# Designing a minibinder for ribosomal RNA small subunit methyltransferase E

The target is ribosomal RNA small subunit methyltransferase E.

Target sequence: MRTPRIFADLPLAQGAEFTLPDNASLHIGRVLRLDSGQPLTVFNGDGEDYHATITTVTKRSVSIEVHSVATNGTTSPLEVELGLALSKGDRFDWAVQKATELGVAHITPLVSERVEVRLNPQREEKKRTHWHNIVISACEQCGRSTLAGVSSPTQLRPWLERVEAPLKLVLDHRSATALPEEKPDRVALLIGPEGGLTESELELAEASGFQRLQLGPRVLRTETAPVVALSVLGNRWGDLQT

Starting binder sequence: DDDERHVLYLMKRLLRDIIYHRGITEADDGLRAFRDLYIDVVNDDSLSDYEKRLVTKAFFAIKEKYFDNGFDKDAILN

The two are predicted to dock like this:
Amino acid sequence: MRTPRIFADLPLAQGAEFTLPDNASLHIGRVLRLDSGQPLTVFNGDGEDYHATITTVTKRSVSIEVHSVATNGTTSPLEVELGLALSKGDRFDWAVQKATELGVAHITPLVSERVEVRLNPQREEKKRTHWHNIVISACEQCGRSTLAGVSSPTQLRPWLERVEAPLKLVLDHRSATALPEEKPDRVALLIGPEGGLTESELELAEASGFQRLQLGPRVLRTETAPVVALSVLGNRWGDLQT
Amino acid sequence: DDDERHVLYLMKRLLRDIIYHRGITEADDGLRAFRDLYIDVVNDDSLSDYEKRLVTKAFFAIKEKYFDNGFDKDAILN
């Protein structure tokens, strides 16, 4: 049985005792049924792993004591902001999960002309919260101790106008320009929906400083493309070097 | 429905964590543990009738997908 990893938004510190937040307490005590004396690894997004022991378990509460702290070392040295066109349901959820595993710094869900998902402003915060929980879960599973950020859904034009990066890439299966040899401080990566970005949208991205990136001769699904792109960038400038 | 998909995701994740961390290998043990969790959740007075219906719907959808047509432990753990 592996030591569970659990996210807790707490000011974790060596030698301190904490009561876990309600959701984490119920998960540890009720779902996993762990007891006093059993170990946990806890993280709060600061890049550290906090090694703890469960001190108290009640019906609704779990308390821990932190014994040691270790720098986790899983934060990618390449900062990537992913602008990803919305796709339906499970496909977008999967892309968020996998982008997090691949070290993405931030995910901005985008609405572009060929996006089939209809936005409801009253539900946008629920969607963001859902994806945030997927990021947390992915970090708990893959060992990452910094959380990827996730924005509420955003229209393509406003995002293109405000995103700042020394290297801006838009996926296009038809053509590419050569990537620079020098590592950029950060990358903005734009990936369109299943139907692709329109020519007008590609022209707008280029006018905003985006250059085209081609990932082979085939059209990748919108949930596949971020995995391939982040792998290529991670191999070139990140922590996926072999 | 966004609410249905969200609750389905959360319930499926809880099943994964039960199977993985409790080392469950048999379908009957897995379904029993998941059913016990489901019962605990729907008996929680802090949930509305609407929320309890979403949890119930998610429970039966997950049972159908991962248990009724053969115990699919690997699919659960993904």

Every structure and binding outcome here is a prediction from a modeled interface, not a measurement.

## Charged side chains on the binder's first two helices

Step 1 makes the mutation Arg5Asp in the starting design, and predicted binding stays about the same. Arg5, on the binder's first helix, forms a salt bridge with target Asp93, hydrogen-bonds to His130 and rests against Gly89, but it also lies near the target's positive Lys127. Aspartate holds no lasting contact. Relief from that repulsion may offset the lost attractions. The starting design remains the current lead.

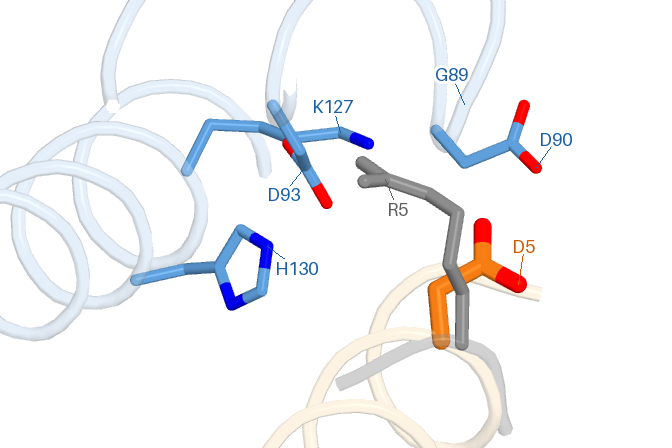
Arg5Asp near target Gly89, Asp93, Lys127 and His130, with the old side chain in gray, the new one in orange and target residues in blue. In every panel, a dashed line is a polar contact in that particular model; the description keeps to bonds found in a majority of the models.

Step 2, Asp36Ile on the second helix, is predicted to leave the stability of the complex essentially unchanged. Both side chains only graze target Arg33, which suggests that this position is too peripheral for its chemistry to matter much. The mutation is not kept.

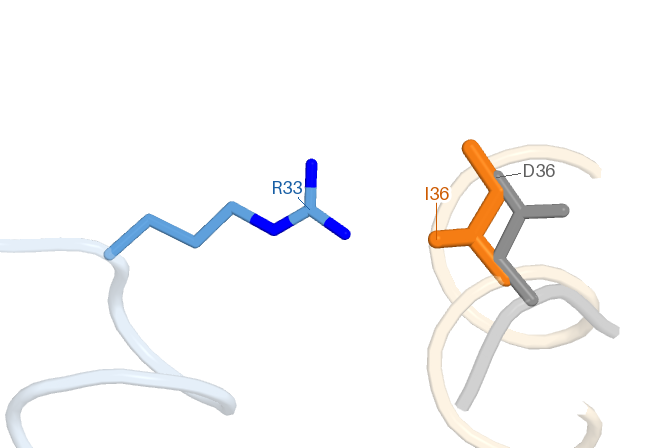
Asp36Ile beside target Arg33.

With Arg13Gln, step 3 gives a design expected to bind about as well as the current lead. Arg13, midway along the first helix, packs against and hydrogen-bonds to target Ser137 and pairs with the negative Glu140. Glutamine retains just a faint touch on Ser137. The contacts do not explain why so much can be lost at no apparent cost. Arg13 stays.

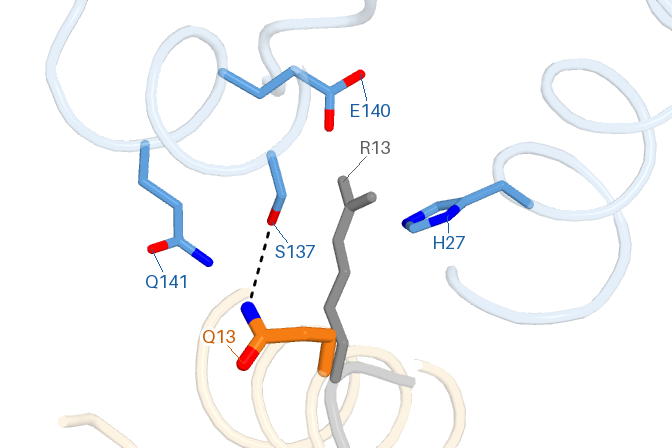
Arg13Gln with target His27, Ser137, Glu140 and Gln141.

In step 4, Arg22Lys makes no appreciable difference to predicted binding. Arg22, late in the first helix, hydrogen-bonds to the backbone of target Val31 and lies against the like-charged Arg33. Lysine instead packs against target Leu32 and bonds to its backbone. One backbone hydrogen bond seems to substitute for another, and the current lead keeps its arginine.

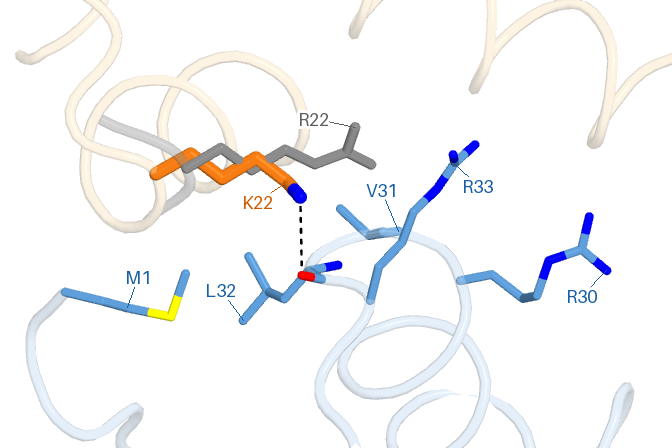
Arg22Lys alongside target Val31, Leu32 and Arg33.

Step 5 introduces Asp3Pro, which is predicted to destabilize the complex. Asp3, at the start of the first helix, forms a salt bridge with target Lys126. Proline has no charge to offer that lysine and also constrains the backbone. Either could matter, but the model cannot place the proline reliably, so the explanation is tentative. The mutation is dropped.

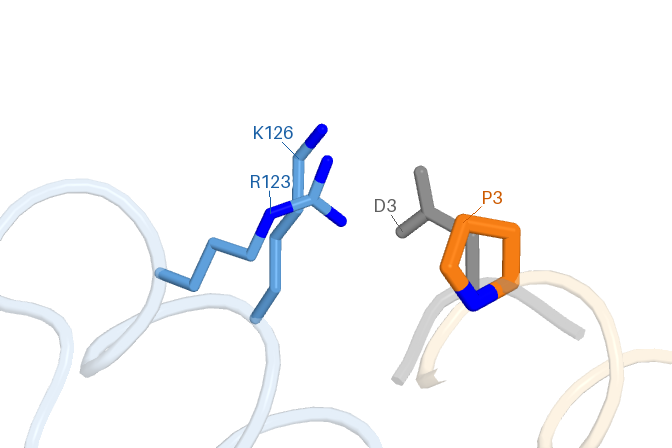
Asp3Pro near target Arg123 and Lys126.

## The surface around target Val31

Step 6 tries Leu37Ile on the second helix, with a neutral predicted effect. Leucine and isoleucine both pack against target Val31. They are hydrophobic and equal in size, and this contact apparently tolerates their different branching. Leu37 is retained.

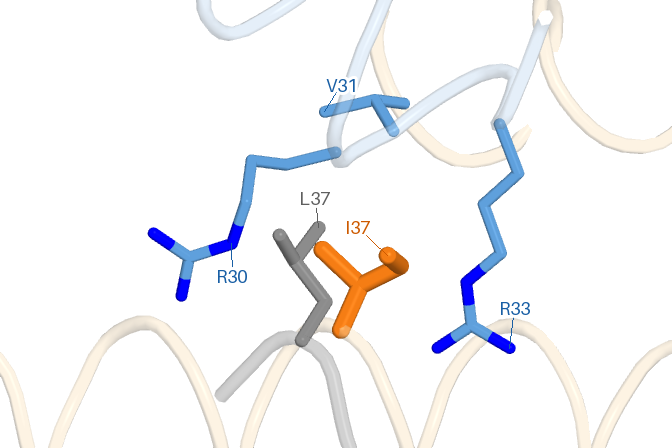
Leu37Ile with target Arg30, Val31 and Arg33.

Step 7 tries Leu14Tyr on the first helix, and the result is expected to be a much stronger binder. Leucine reaches only target Val31, whereas tyrosine keeps that contact and extends to Leu26 and His27. The likely benefit is that a broad aromatic ring covers more of this target helix, burying nonpolar surface that leucine leaves open.

Other contacts adjust as well. Binder Asp17 stops packing against target His27, binder His6 shifts its packing from target His130 to Asn133, and binder Asp2 settles against target Lys127. This design becomes the current lead.

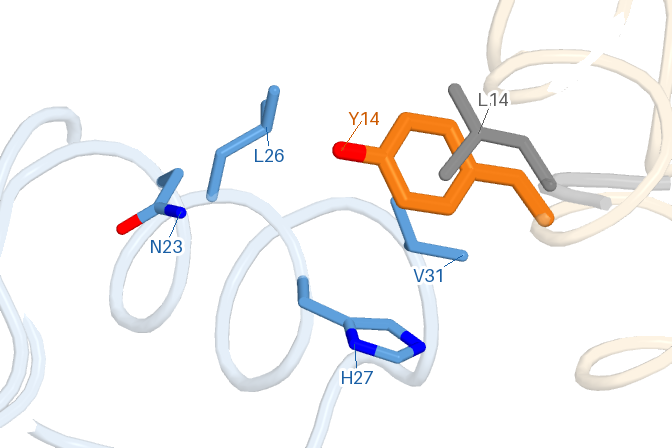
Leu14Tyr among target Asn23, Leu26, His27 and Val31.

## The target helix around His130 and the binder's termini

In step 8, Tyr9Leu yields what is expected to be a weaker binder. In the current lead, Tyr9 on the first helix lies against target His130 and Ile134 and hydrogen-bonds to Ser137. Leucine gives these up and touches target Asp93 instead, while the packing recently gained by binder Asp2 and His6 disappears. Hydrophobicity alone seems insufficient here, since leucine lacks the reach and flat face of a ring. The mutation is discarded.

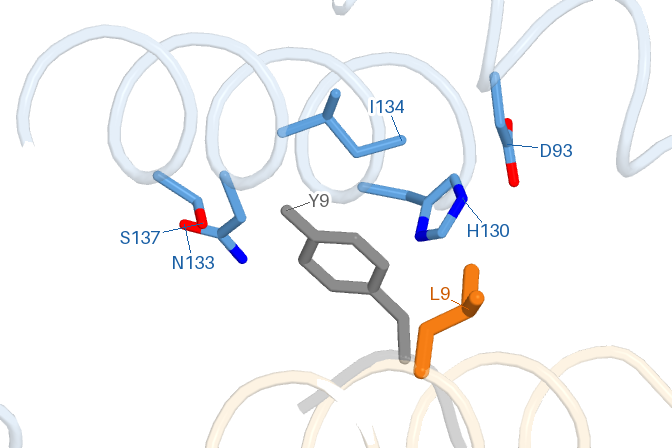
Tyr9Leu with target Asp93, His130, Ile134 and Ser137.

Step 9 places Asn78Thr at the binder's C terminus, and predicted stability holds level. Asn78 sits in a loop and only brushes target Gln97, while threonine has no persistent partner. Binder His6 regains its packing against target His130, to no evident benefit. This end of the chain probably contributes little, and Asn78 stays.

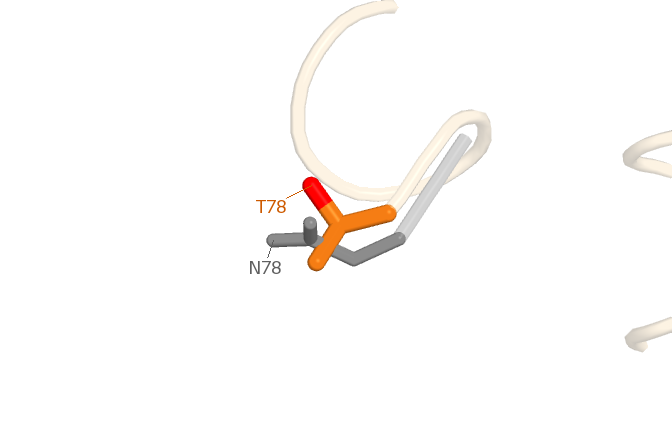
Asn78Thr, with no target residue near enough to be drawn.

For Asp2Trp, in step 10, the prediction is a binder on a par with the current lead. Asp2, at the beginning of the first helix, forms salt bridges with target Arg123 and Lys127 and packs against the latter. Tryptophan loses the charge pairing but spreads over target Lys127, His130 and Trp131, and binder Arg5 gains a hydrogen bond to the backbone of target Gly89. The new contacts plausibly repay the lost attraction. The mutation is not carried forward.

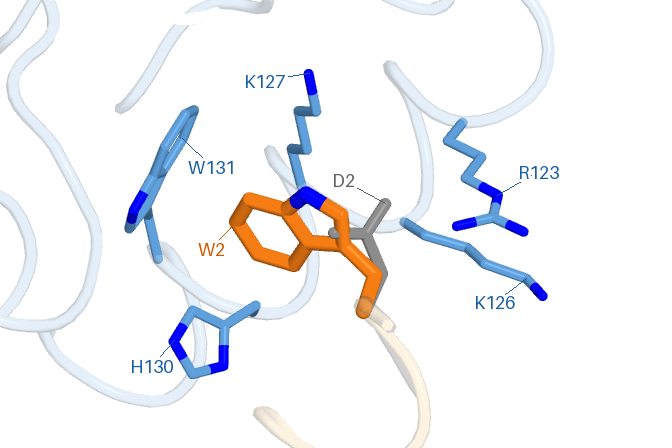
Asp2Trp near target Arg123, Lys127, His130 and Trp131.

At the same position, step 11 makes Asp2Ala, which is predicted to destabilize the complex. Alanine also loses the salt bridges to target Arg123 and Lys127, but makes no stable contact in their place. Read together, the two mutations suggest that this position can contribute through either charge or packing, and that a methyl group supplies too little of either. Asp2 remains.

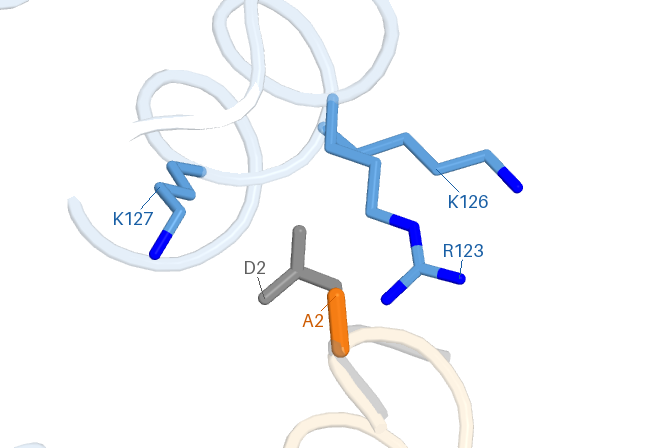
Asp2Ala facing target Arg123, Lys126 and Lys127.

Step 12, Asp3Leu, is expected to produce a weaker binder. The salt bridge to target Lys126 goes, and leucine finds nothing steady to rest on. A hydrogen bond gained between binder Arg13 and target Ser137 evidently does not compensate. Since proline also fares poorly here, the simplest inference is that the negative charge matters on this basic stretch of the target. The current lead keeps Asp3.

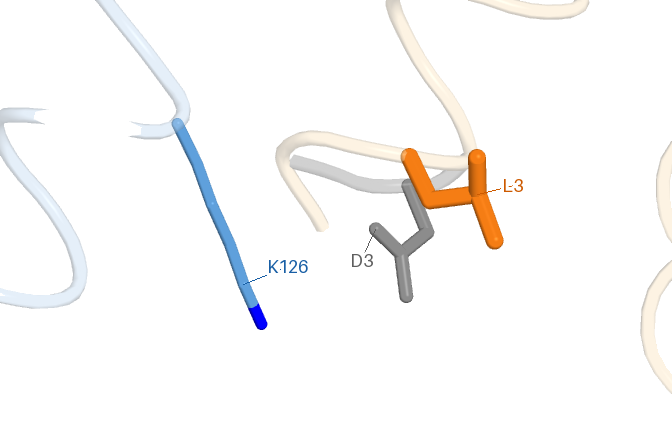
Asp3Leu next to target Lys126.

Step 13 makes Tyr9Trp, which is predicted to stabilize the complex. Tryptophan preserves tyrosine's packing against target His130 and Ile134, and trades the hydrogen bond to Ser137 for packing against both Ser137 and Asn133. Binder Arg5 also picks up a hydrogen bond to the backbone of target Gly89.

The predicted order at position 9 is thus tryptophan, then tyrosine, then leucine. That fits a site where a larger flat ring can span successive turns of the target helix. Trp9 joins Tyr14 in the current lead.

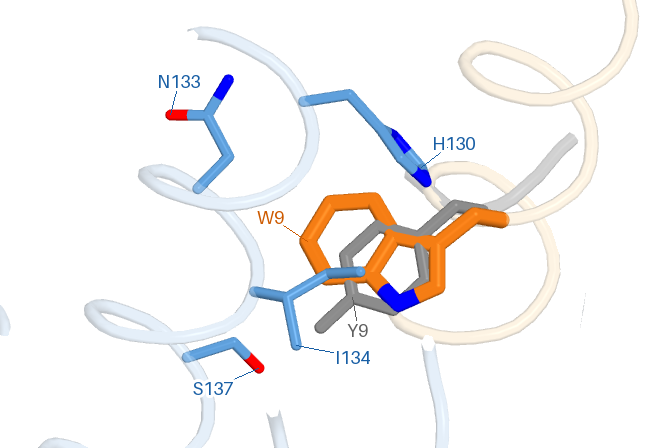
Tyr9Trp against target His130, Asn133, Ile134 and Ser137.

The design from step 14, carrying His6Tyr, is expected to be a weaker binder. His6, about one helical turn from Trp9, hydrogen-bonds to target His130 and packs against Asn133. Tyrosine leans on His130 but keeps neither original interaction. The compact histidine ring probably places a nitrogen where the longer tyrosine cannot place its hydroxyl, so extra aromatic bulk is not a general recipe. His6 is kept.

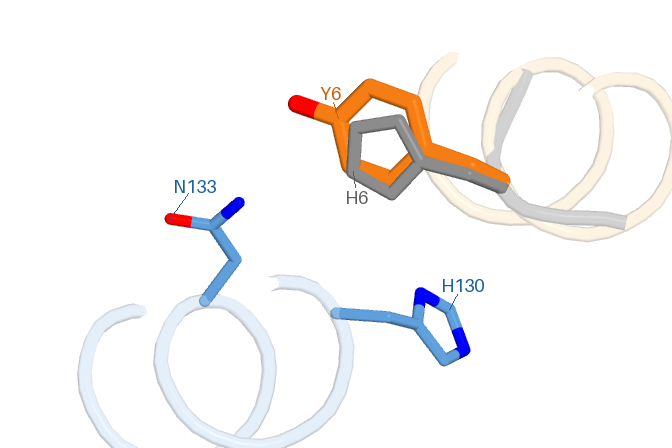
His6Tyr beside target His130 and Asn133.

Step 15 tests Arg5Leu, and predicted binding scarcely moves. Arginine's contacts with target Gly89 and its salt bridge to Asp93 vanish, along with its closeness to the like-charged Lys127. Leucine makes no consistent contact, though binder Asp2 gains packing against target Arg123. As with aspartate in step 1, the result suggests that Arg5 brings little net benefit despite its many neighbors. The current lead is unchanged.

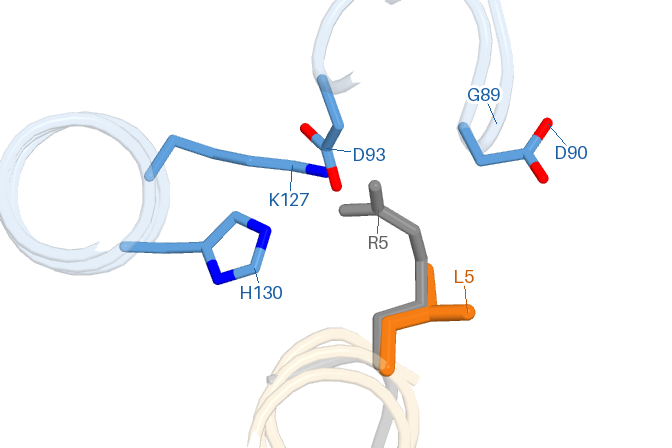
Arg5Leu with target Gly89, Asp90, Asp93 and Lys127.

## The target's N-terminal loop and the polar patch at Ser137

In step 16, His21Tyr is predicted to stabilize the complex. His21, toward the end of the first helix, packs against target Pro4 and Leu32. Tyrosine holds both contacts and also reaches Arg2 in the target's N-terminal loop. An arginine offers a long aliphatic stem and a flat charged tip, either of which can suit an aromatic ring, so this added packing is the likely cause. The current lead now carries Trp9, Tyr14 and Tyr21.

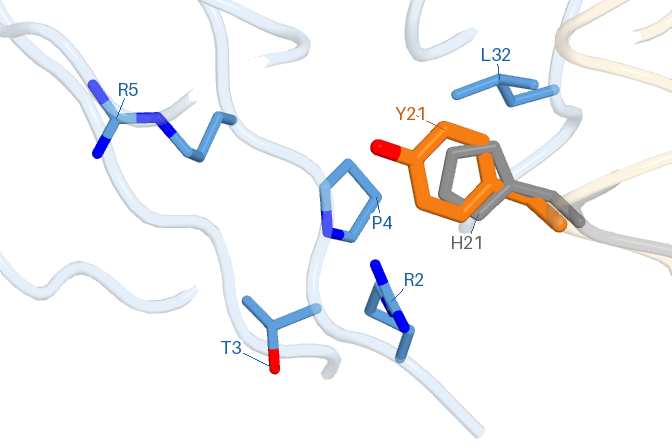
His21Tyr among target Arg2, Pro4 and Leu32.

Step 17 follows with Tyr21Ser, and the variant is expected to be a weaker binder. In place of the ring's packing against target Arg2, Pro4 and Leu32, serine merely skims Met1 and Leu32. The neighboring binder Tyr20 also loses its hydrogen bond and packing with target Arg2, which suggests that a ring at position 21 helps hold the loop in place.

Farther away, binder Asp3 gains packing against target Lys126, and binder Arg5 hydrogen-bonds to target His130 and no longer sits close to Lys127. These shifts apparently fall short of covering the loss, and Tyr21 stays.

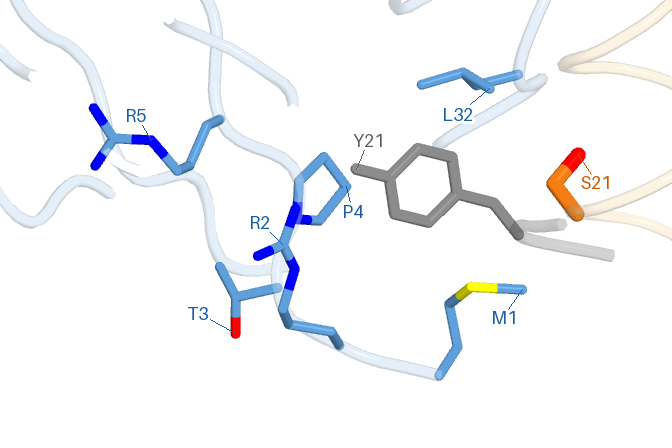
Tyr21Ser among target Met1, Arg2, Pro4 and Leu32.

Step 18, Arg13Asn, is predicted neither to stabilize nor to destabilize the complex. Arg13 now hydrogen-bonds to target His27 and Ser137, packs against Ser137 and forms a salt bridge with Glu140. Asparagine keeps only the hydrogen bond to Ser137, and binder Arg16 gains one to the same serine. Together with glutamine in step 3, this implies that the salt bridge is dispensable. The mutation is not adopted.

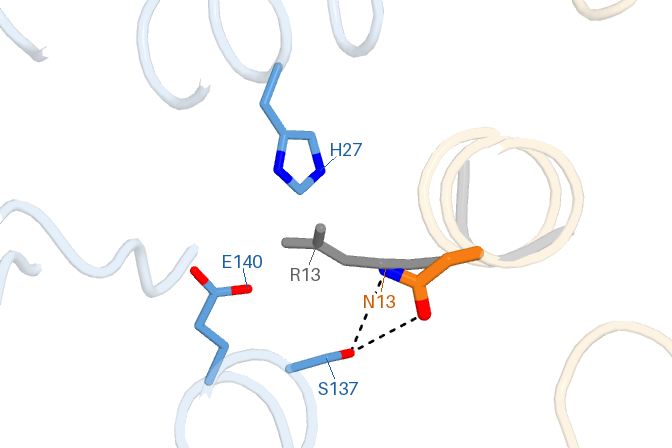
Arg13Asn with target His27, Ser137 and Glu140.

## The interface as a whole

The best design overall is the one from step 16. It combines Leu14Tyr, Tyr9Trp and His21Tyr, and is expected to be a much stronger binder than the starting design, with an interface that is modeled with confidence.

Final binder sequence: DDDERHVLWLMKRYLRDIIYYRGITEADDGLRAFRDLYIDVVNDDSLSDYEKRLVTKAFFAIKEKYFDNGFDKDAILN

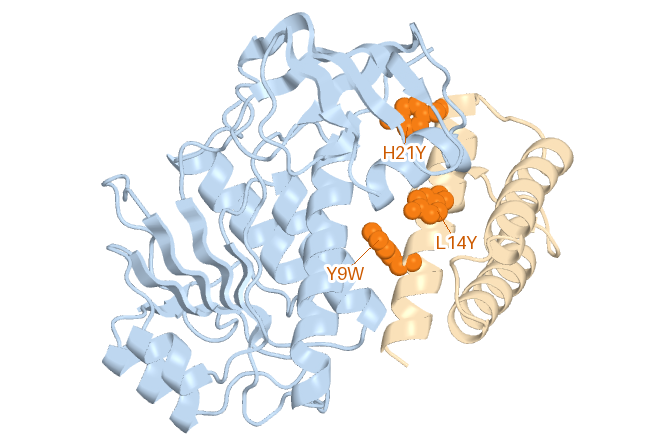
The whole final complex, with the target in pale blue, the binder in pale orange and the side chains that differ from the start as orange spheres.

The predictions favor a binder whose first helix presents large aromatic side chains to three parts of the target. Tyrosine at position 14, the source of the largest predicted gain, covers target Leu26, His27 and Val31. Tryptophan at position 9 lies along the target helix from His130 to Ser137. Tyrosine at position 21 spans target Arg2, Pro4 and Leu32. In each case the preferred ring keeps the existing packing and extends it.

Near the binder's N terminus, the predictions favor specific polar partners: aspartate at position 3 for target Lys126, and histidine at position 6 for target His130. Position 2 accepts either an aspartate that pairs with target Lys127 or a tryptophan that packs against it.

Binder positions 5, 13, 22, 36, 37 and 78 tolerate the mutations tried, so a modeled salt bridge alone does not show that a residue is important. In the final model, binder Asp40 and Asp44 also pair with target Arg30, and binder Asp44 and Ser46 engage target Arg60. No step tests these residues, or the contacts made by binder Asp17, Ile18 and Tyr20.

The changes to avoid, on these predictions, are replacing the rings at binder positions 9 and 21 with smaller nonaromatic side chains, removing the charge at position 3, trimming position 2 to alanine and enlarging His6 to tyrosine.